A nanobody against a UPF0213 protein, change by change

The starting design was a nanobody whose three binding loops, CDR1 to CDR3, lay across strands and helices of a UPF0213 protein from Candidatus Pelagibacterales. The structures were computed rather than measured, and every verdict on binding is a prediction drawn from a modeled interface.

Target: MFRIMKFYVYIIGTTNPKPRTYVGWSNNIDKRISAHNASKGAKYTRGSKWKLLYKEIFESKSDAMKREIVLKKDRKLRTQLRKKLV

Starting nanobody: QVQLVESGGGLVQAGDSLRLSCAASGRTDSVAAMGWFRQALGKEREFVAVINWSGDRTYYTDSVKGRFTISRDNAKNTVYLQMNSLKPEDTAVYYCARPKEGIFDRRSFEEDFAYWGQGTQVTVSS

Modelled complex:
């Protein structure tokens, strides 16, 4: 019996100290966001409370990692998502 | 809320092309994928195509690959389905649909879509 692993590319947002976003990937998105909110995620996300704004789902780790790079550069998408924070 | 209105359906002959449009109105700041489904007489509604908000990811059911193209214009809040090389088996009511915001999944199941248009009839004669 095979288990299908899911991988997520996500964009989280915060308003502290100003509206801003962070792009990441994970195979467990809820746990990863909890880590960010406990200041155990990434240097950039420390000290703020983050909420999920966007996700895409993949069946391959490499596809998620490639997509993370693309989403980091997608300024139109990230700007639109920041509007949801205010 | 969100309202979706399809247009562009009609009666055409096999081999013809049609372009369907779906105009969205209501809440303007949602980042949502858009999809097309179709329902032929006596059959269950089936997935046709989906496009993410940025427009750089698309997926199609196998029977339309290479013939149909989904696209969107976010400035007009409109999604399109260009249907080329139409066949009689493409005859159906075509619906545009929008999933819950912030989600894009290659597996486009009908239950993942929260908002639906009224449909537009496409009839392809031999």
């Amino acid at each position: 019996m095979f288990r299908i692993m899911k991988f997520y590319v996500y964009i989280i947002g915060t308003t502290n100290p100003k509206p801003r976003t962070y792009v990441g990937w994970s195979n467990n998105i809820d746990k990863r966001i909890s880590a960010h909110n406990a200041s155990k995620g990434a240097k950039y996300t420390r000290g703020s409370k983050w909420k999920l704004l966007y996700k895409e789902i993949f069946e391959s780790k490499s596809d998620a990692m490639k997509r993370e790079i693309v989403l980091k550069k997608d300024r139109k998408l990230r700007t639109q998502l920041r509007k949801k924070l205010v | 809320q969100v309202q979706l209105v399809e247009s562009g359906g009609g009666l055409v002959q096999a081999g013809d092309s049609l372009r369907l449009s779906c105009a969205a109105s209501g809440r303007t700041d949602s980042v949502a994928a858009m999809g097309w489904f179709r329902q032929a007489l006596g059959k269950e509604r089936e997935f046709v195509a989906v496009i993410n908000w940025s427009g750089d990811r698309t997926y199609y059911t196998d029977s339309v690959k290479g013939r149909f193209t989904i696209s969107r214009d976010n400035a007009k809040n409109t999604v399109y389905l260009q249907m080329n090389s139409l066949k009689p088996e493409d005859t159906a009511v075509y619906y545009c649909a929008r999933p819950k915001e912030g989600i894009f999944d290659r597996r486009s199941f009908e239950e993942d879509f929260a908002y639906w248009g009224q449909g537009t009839q496409v009839t392809v004669s031999s």

Numbering runs sequentially along each chain, without an antibody scheme. The binder's Val31 in CDR1 and Trp53 in CDR2 rested on a target helix around Leu77 and Gln80. Further along CDR2, Asp56 and Arg57 faced the target's Arg67, while CDR3 formed backbone hydrogen bonds with a target strand at Lys55 and Ile57. Each trial changed the binder and was compared with the best design so far, called the reference.

Trial 1 made three changes in CDR3: G102P, I103V and D105Y. Gly102 had hydrogen-bonded to the backbone of the target's Lys55, Ile103 had touched that lysine, and Asp105 had rested on target Ile57. The set was predicted to stabilize the complex and became the reference. Pro102 kept the backbone bond and added packing on the target's Leu53 and Tyr54, Val103 touched Lys55 and Ile57, and Tyr105 spread over Lys6, Ile57 and Glu59, hydrogen-bonding to the glutamate. Broader coverage of the strands may have helped, but no single change could be credited.

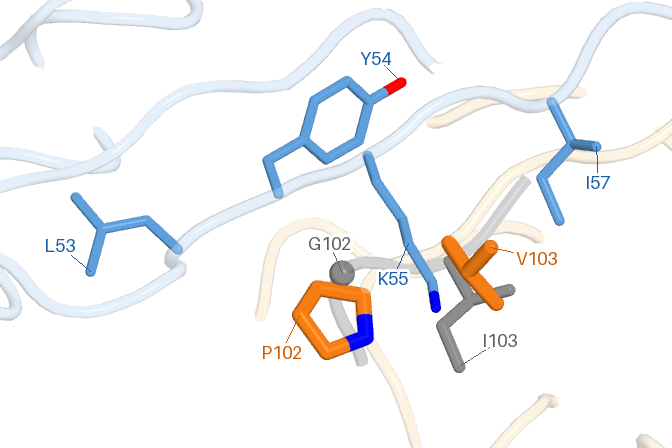
G102P and I103V beside target Leu53, Tyr54, Lys55 and Ile57, with old side chains gray, new ones orange and target residues blue. Dashes in these pictures mark polar contacts in a single prediction; a bond that most other predictions lack is treated as absent in the text.

Trial 2 introduced S30I in CDR1, where the serine had no lasting target contact. Predicted stability was essentially unchanged, and the reference stayed. Ile30 leaned on the target's Lys84, but the binder's Arg27 also came near that lysine, so repulsion may have offset the packing.

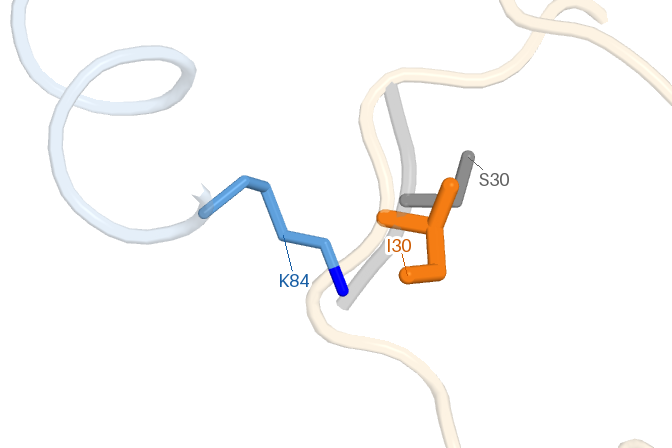
S30I beside target Lys84.

Trial 3 tested D56G in CDR2. Asp56 had formed a salt bridge with the target's Arg67 while lying near the like-charged Asp74. The change was predicted to destabilize the complex severely and was dropped. The variant could not be placed reliably on the target. Losing the salt bridge probably outweighed any relief from repulsion, and glycine may also have loosened the loop.

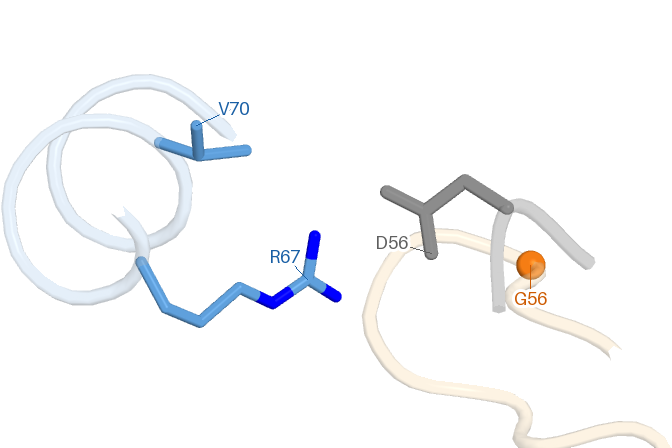
D56G near target Arg67 and Val70, with the variant laid onto the reference pose.

Trial 4 made Y105D, restoring the starting residue where tyrosine had covered the target's Lys6, Ile57 and Glu59. This left predicted stability about the same, and the tyrosine stayed. Asp105 touched only Ile57, suggesting that the ring's extra contacts contributed little.

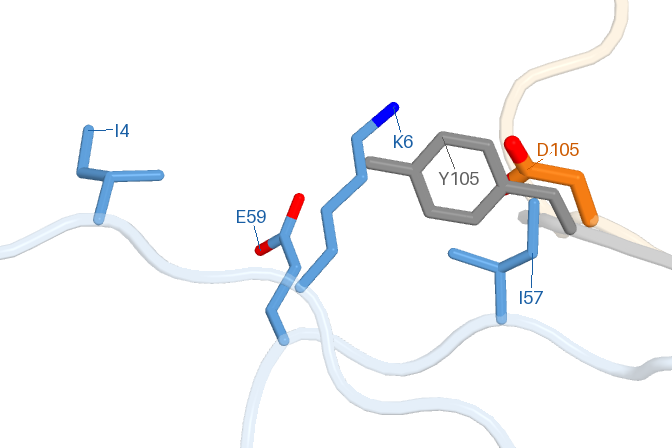
Y105D with target Ile4, Lys6, Ile57 and Glu59.

Trial 5 paired N52F in CDR2 with R107K in CDR3. Asn52 had grazed the target's Tyr54, Glu56 and Arg67. In the reference, Arg107 touched the target's Ile4 and formed a salt bridge with Glu59. The pair was predicted to destabilize the complex greatly and was discarded. No dependable pose emerged. Phenylalanine may have crowded a polar spot, or lysine may have failed to reproduce arginine's reach.

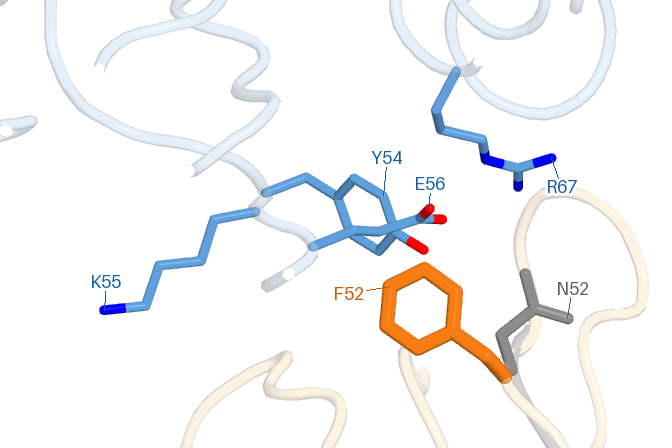
N52F near target Tyr54, Glu56 and Arg67, with the variant laid onto the reference pose.

Trial 6 brought R57L into CDR2. Arg57 had formed a salt bridge with the target's Glu56 and lain against Phe58 and the like-charged Arg67. The change was predicted to stabilize the complex strongly, giving a new reference. Leu57 gave up the salt bridge but kept the packing on Phe58 and Arg67. It probably suited the aromatic ring and the arginine's hydrocarbon stem without bringing two positive charges together. A salt bridge has to be weighed against the other charges around it.

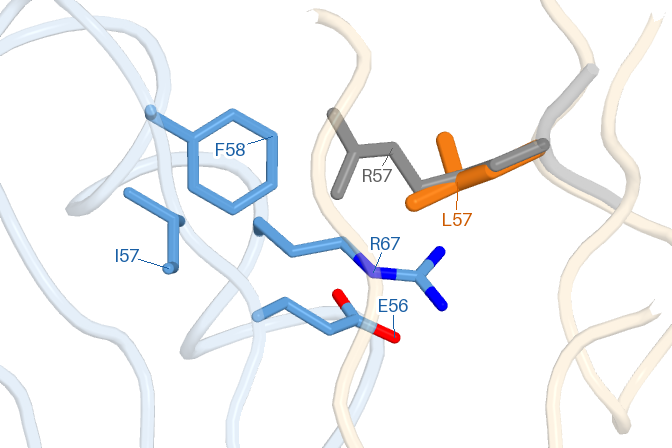
R57L among target Glu56, Ile57, Phe58 and Arg67.

Trial 7 tried E110S at a CDR3 position with no regular target contact. The prediction hardly moved, and the change was not kept. Serine made no steady contact either, consistent with a position outside the interface.

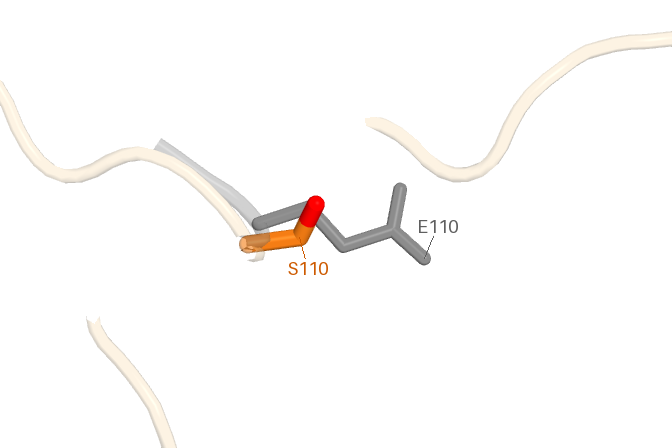
E110S, with no target residue close enough to draw.

Trial 8 combined W53L and L57T in CDR2. Trp53 had rested on the target's Lys76, Leu77 and Gln80, and Leu57 on Phe58 and Arg67. A large destabilization was predicted, so both original residues stayed. The binding arrangement became uncertain. Each replacement offered less nonpolar surface, which plausibly weakened packing, though their shares could not be separated.

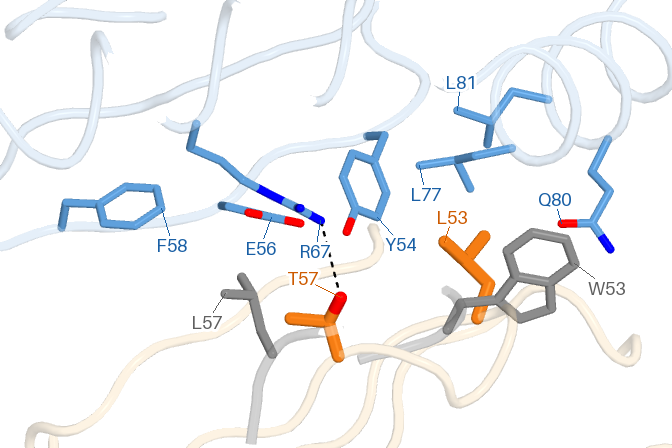
W53L and L57T with target residues including Phe58, Arg67, Leu77 and Gln80.

Trial 9 made D56F, replacing the aspartate that paired with the target's Arg67. It was predicted to destabilize the complex sharply and was set aside. The model gave no trustworthy placement. Since both tiny glycine and bulky phenylalanine had fared badly here, the missing negative charge was the simplest explanation.

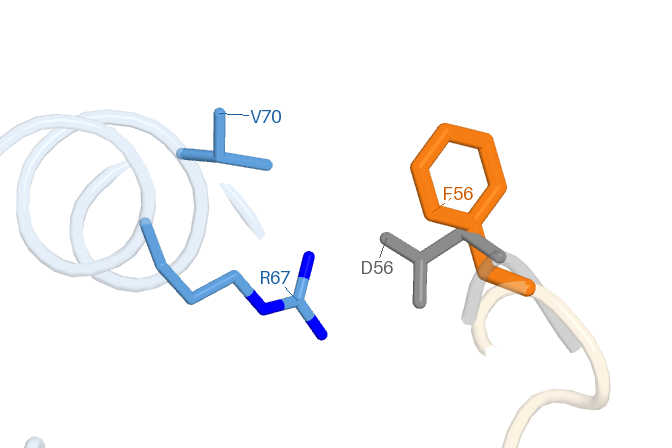
D56F near target Arg67 and Val70.

Trial 10 placed P99R near the base of CDR3, where proline had no persistent target contact. The change was predicted to stabilize the complex and joined the reference. Arg99 had no persistent contact either, so the contacts did not explain the gain. An effect on loop shape was one possibility.

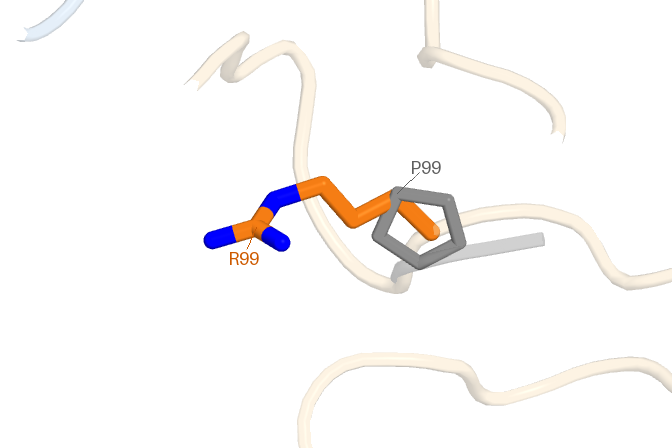
P99R, with no target residue near enough to show.

Trial 11 examined D29N in CDR1, where Asp29 made a backbone hydrogen bond to the target's Gln80. The complex was predicted to be about as stable as before, and the aspartate was retained. Asn29 made the same bond, which evidently did not need a charged side chain.

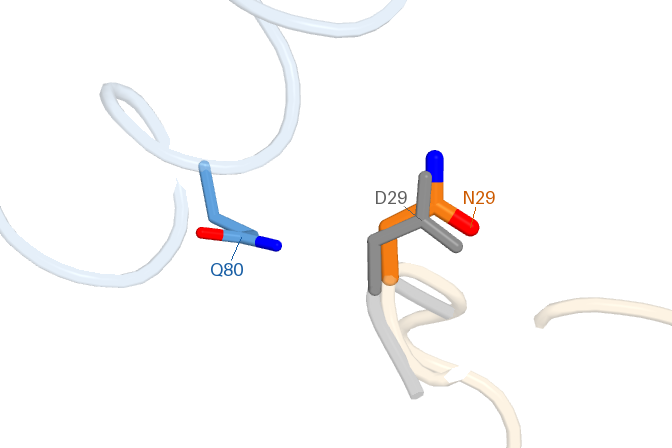
D29N beside target Gln80.

Trial 12 joined L57Q with Y105D. Leu57 had touched the target's Phe58 and Arg67, and Tyr105 its Lys6, Ile57 and Glu59. Together they were predicted to destabilize the complex and were not adopted. Gln57 kept only Arg67, and Asp105 only the target's Ile57. The binder's Arg107 also lost its packing on Ile4 and Glu59 and approached the like-charged Lys6. Because Y105D alone had been neutral in an earlier reference, the loss of leucine against Phe58 was the likelier cause.

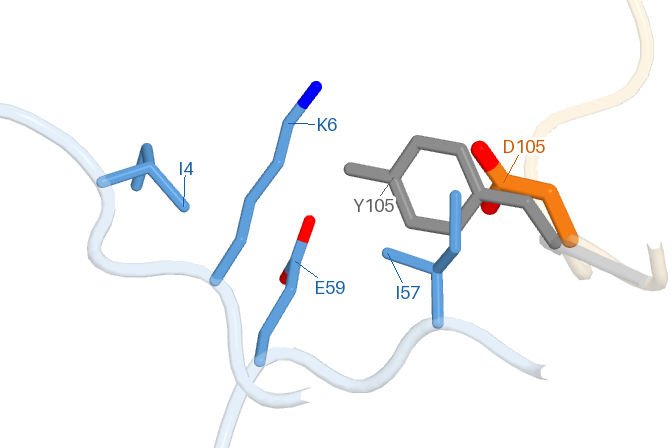
Y105D beside target Ile4, Lys6, Ile57 and Glu59.

Trial 13 changed all three loops with V31A, D56G and P102L. Val31 had nestled among the target's Tyr54, Leu77, Gln80 and Leu81, Asp56 had paired with Arg67, and Pro102 had touched Leu53 and Tyr54 while bonding to Lys55. The combination was predicted to destabilize the complex heavily and was dropped. Ala31 only brushed its neighbors, Gly56 held no steady contact, and Leu102 kept Tyr54 and the backbone bond but lost Leu53. Hydrogen bonds from the binder's Asp29 to Gln80 and Ser54 to Asp74 also disappeared. D56G could have accounted for much of this, given its effect alone.

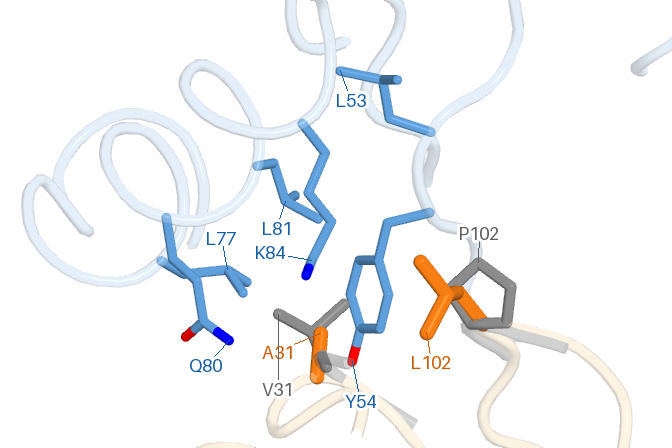
P102L and V31A with target residues including Leu53, Tyr54, Leu77 and Leu81.

Trial 14 grouped V31F, L57N and R107M. Val31 had sat between the target's Tyr54 and the Leu77 helix, Leu57 against Phe58 and Arg67, and Arg107 against Ile4 and Glu59. These changes were predicted to destabilize the complex, and the reference stood. Phe31 left Tyr54 and reached along the helix to Lys84, while the binder's Asp29 lost its bond to Gln80. Asn57 and the binder's Asn52 hydrogen-bonded to the target's Glu56, and Met107 scarcely reached Glu59. The new bonds apparently did not repay the lost packing and salt bridge.

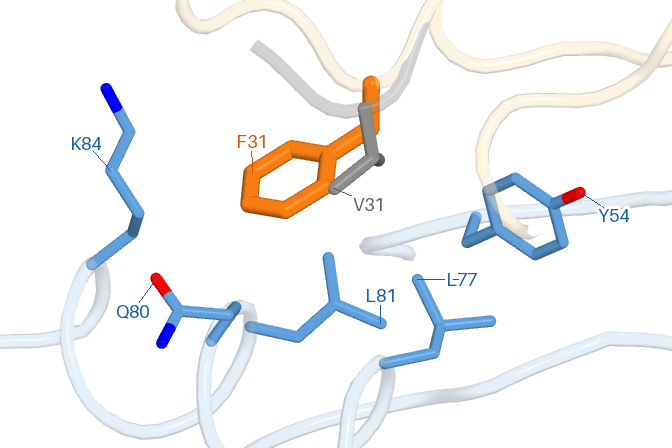
V31F with target Tyr54, Leu77, Gln80, Leu81 and Lys84.

Trial 15 made P102G, removing the ring that lay on the target's Leu53 and Tyr54. No appreciable change in stability was predicted, and proline stayed. Gly102 kept the backbone bond to Lys55. The binder's Val103 lost its packing on Ile57 and Arg107 its packing on Glu59, but Glu101 gained a salt bridge with the target's Lys84. Either that bridge compensated or the lost packing mattered little.

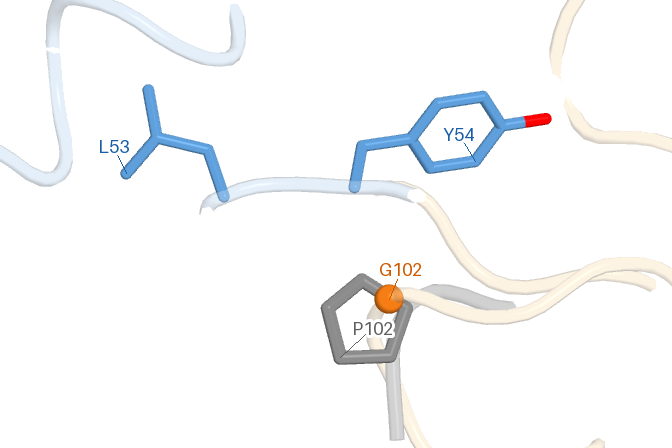
P102G beside target Leu53 and Tyr54.

Trial 16 combined D29W, N52R and W53Q. Asp29 had bonded to the target's Gln80, Asn52 had lightly touched Tyr54, Glu56 and Arg67, and Trp53 had covered Lys76, Leu77 and Gln80. The set was predicted to destabilize the complex drastically and was discarded. No reliable pose was found. Losing the tryptophan's broad face and placing an arginine near the target's Arg67 were both plausible causes.

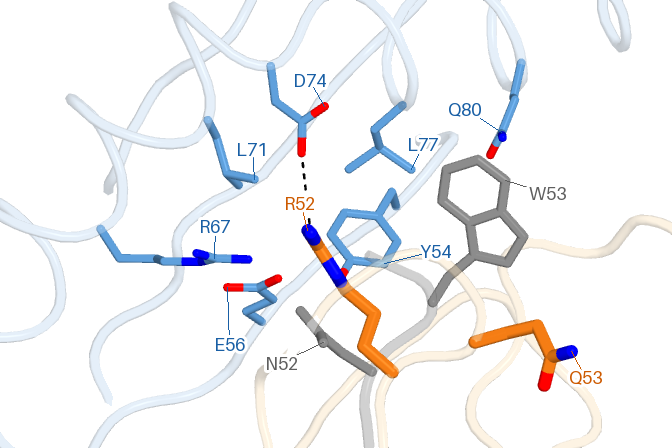
N52R and W53Q with target residues including Glu56, Arg67, Leu77 and Gln80.

Trial 17 paired T58K in CDR2 with F104M in CDR3. Thr58 had no steady target contact, while Phe104 had rested on the target's Glu56 and bonded through its backbone to Lys55 and Ile57. The pair was predicted to stabilize the complex and became the reference. Lys58 stayed out of steady contact, Met104 kept the same interactions, and the binder's Arg107 lost its packing on Glu59 while keeping the salt bridge. These contacts did not explain the gain or show which change produced it.

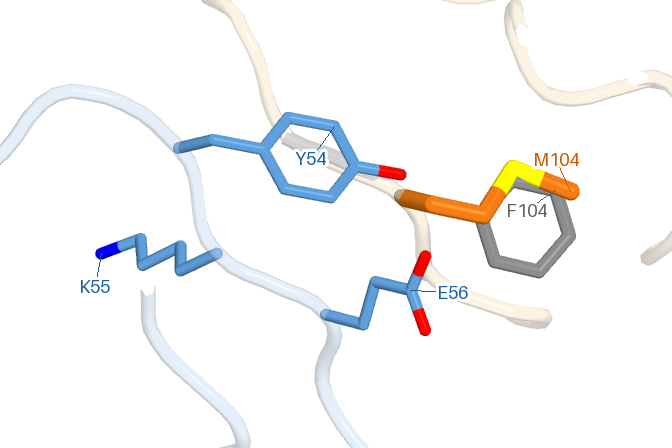
F104M beside target Tyr54, Lys55 and Glu56.

That design was the best overall, carrying R57L, T58K, P99R, G102P, I103V, F104M and D105Y. Its interface was modeled with confidence, and the complex was predicted to be far more stable than at the start.

Final nanobody: QVQLVESGGGLVQAGDSLRLSCAASGRTDSVAAMGWFRQALGKEREFVAVINWSGDLKYYTDSVKGRFTISRDNAKNTVYLQMNSLKPEDTAVYYCARRKEPVMYRRSFEEDFAYWGQGTQVTVSS

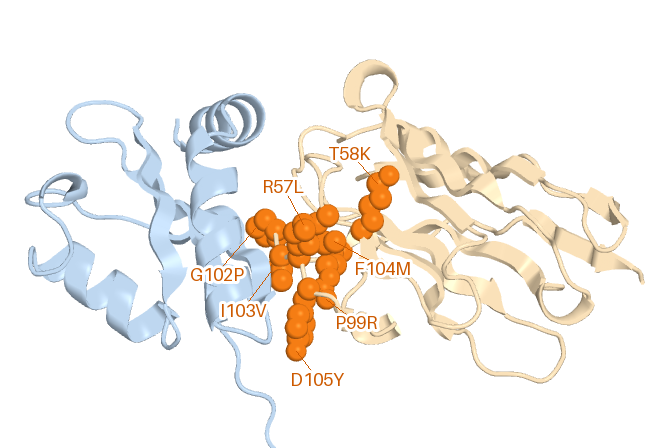
The whole final complex, with the target pale blue, the binder pale orange and side chains that differ from the start as orange spheres.

The predictions favor a binder that meets the target's Arg67 with an acidic residue at position 56 and covers Phe58 with a nonpolar one, such as leucine, at 57. They favor keeping Trp53 and Val31 on the Leu77 helix, a small residue at 52, and Arg107 paired with the target's Glu59, although those positions were only changed alongside others. Backbone pairing from binder positions 102 and 104 to the target strand persisted through different side chains, and positions 29, 30, 105 and 110 tolerated the single changes tried. Arginine at 99 was favored for reasons the contacts left open. The main things to avoid, on these predictions, are removing the charge at 56, putting a positive charge beside the target's Arg67, and trading the nonpolar packing of CDR2 for polar side chains.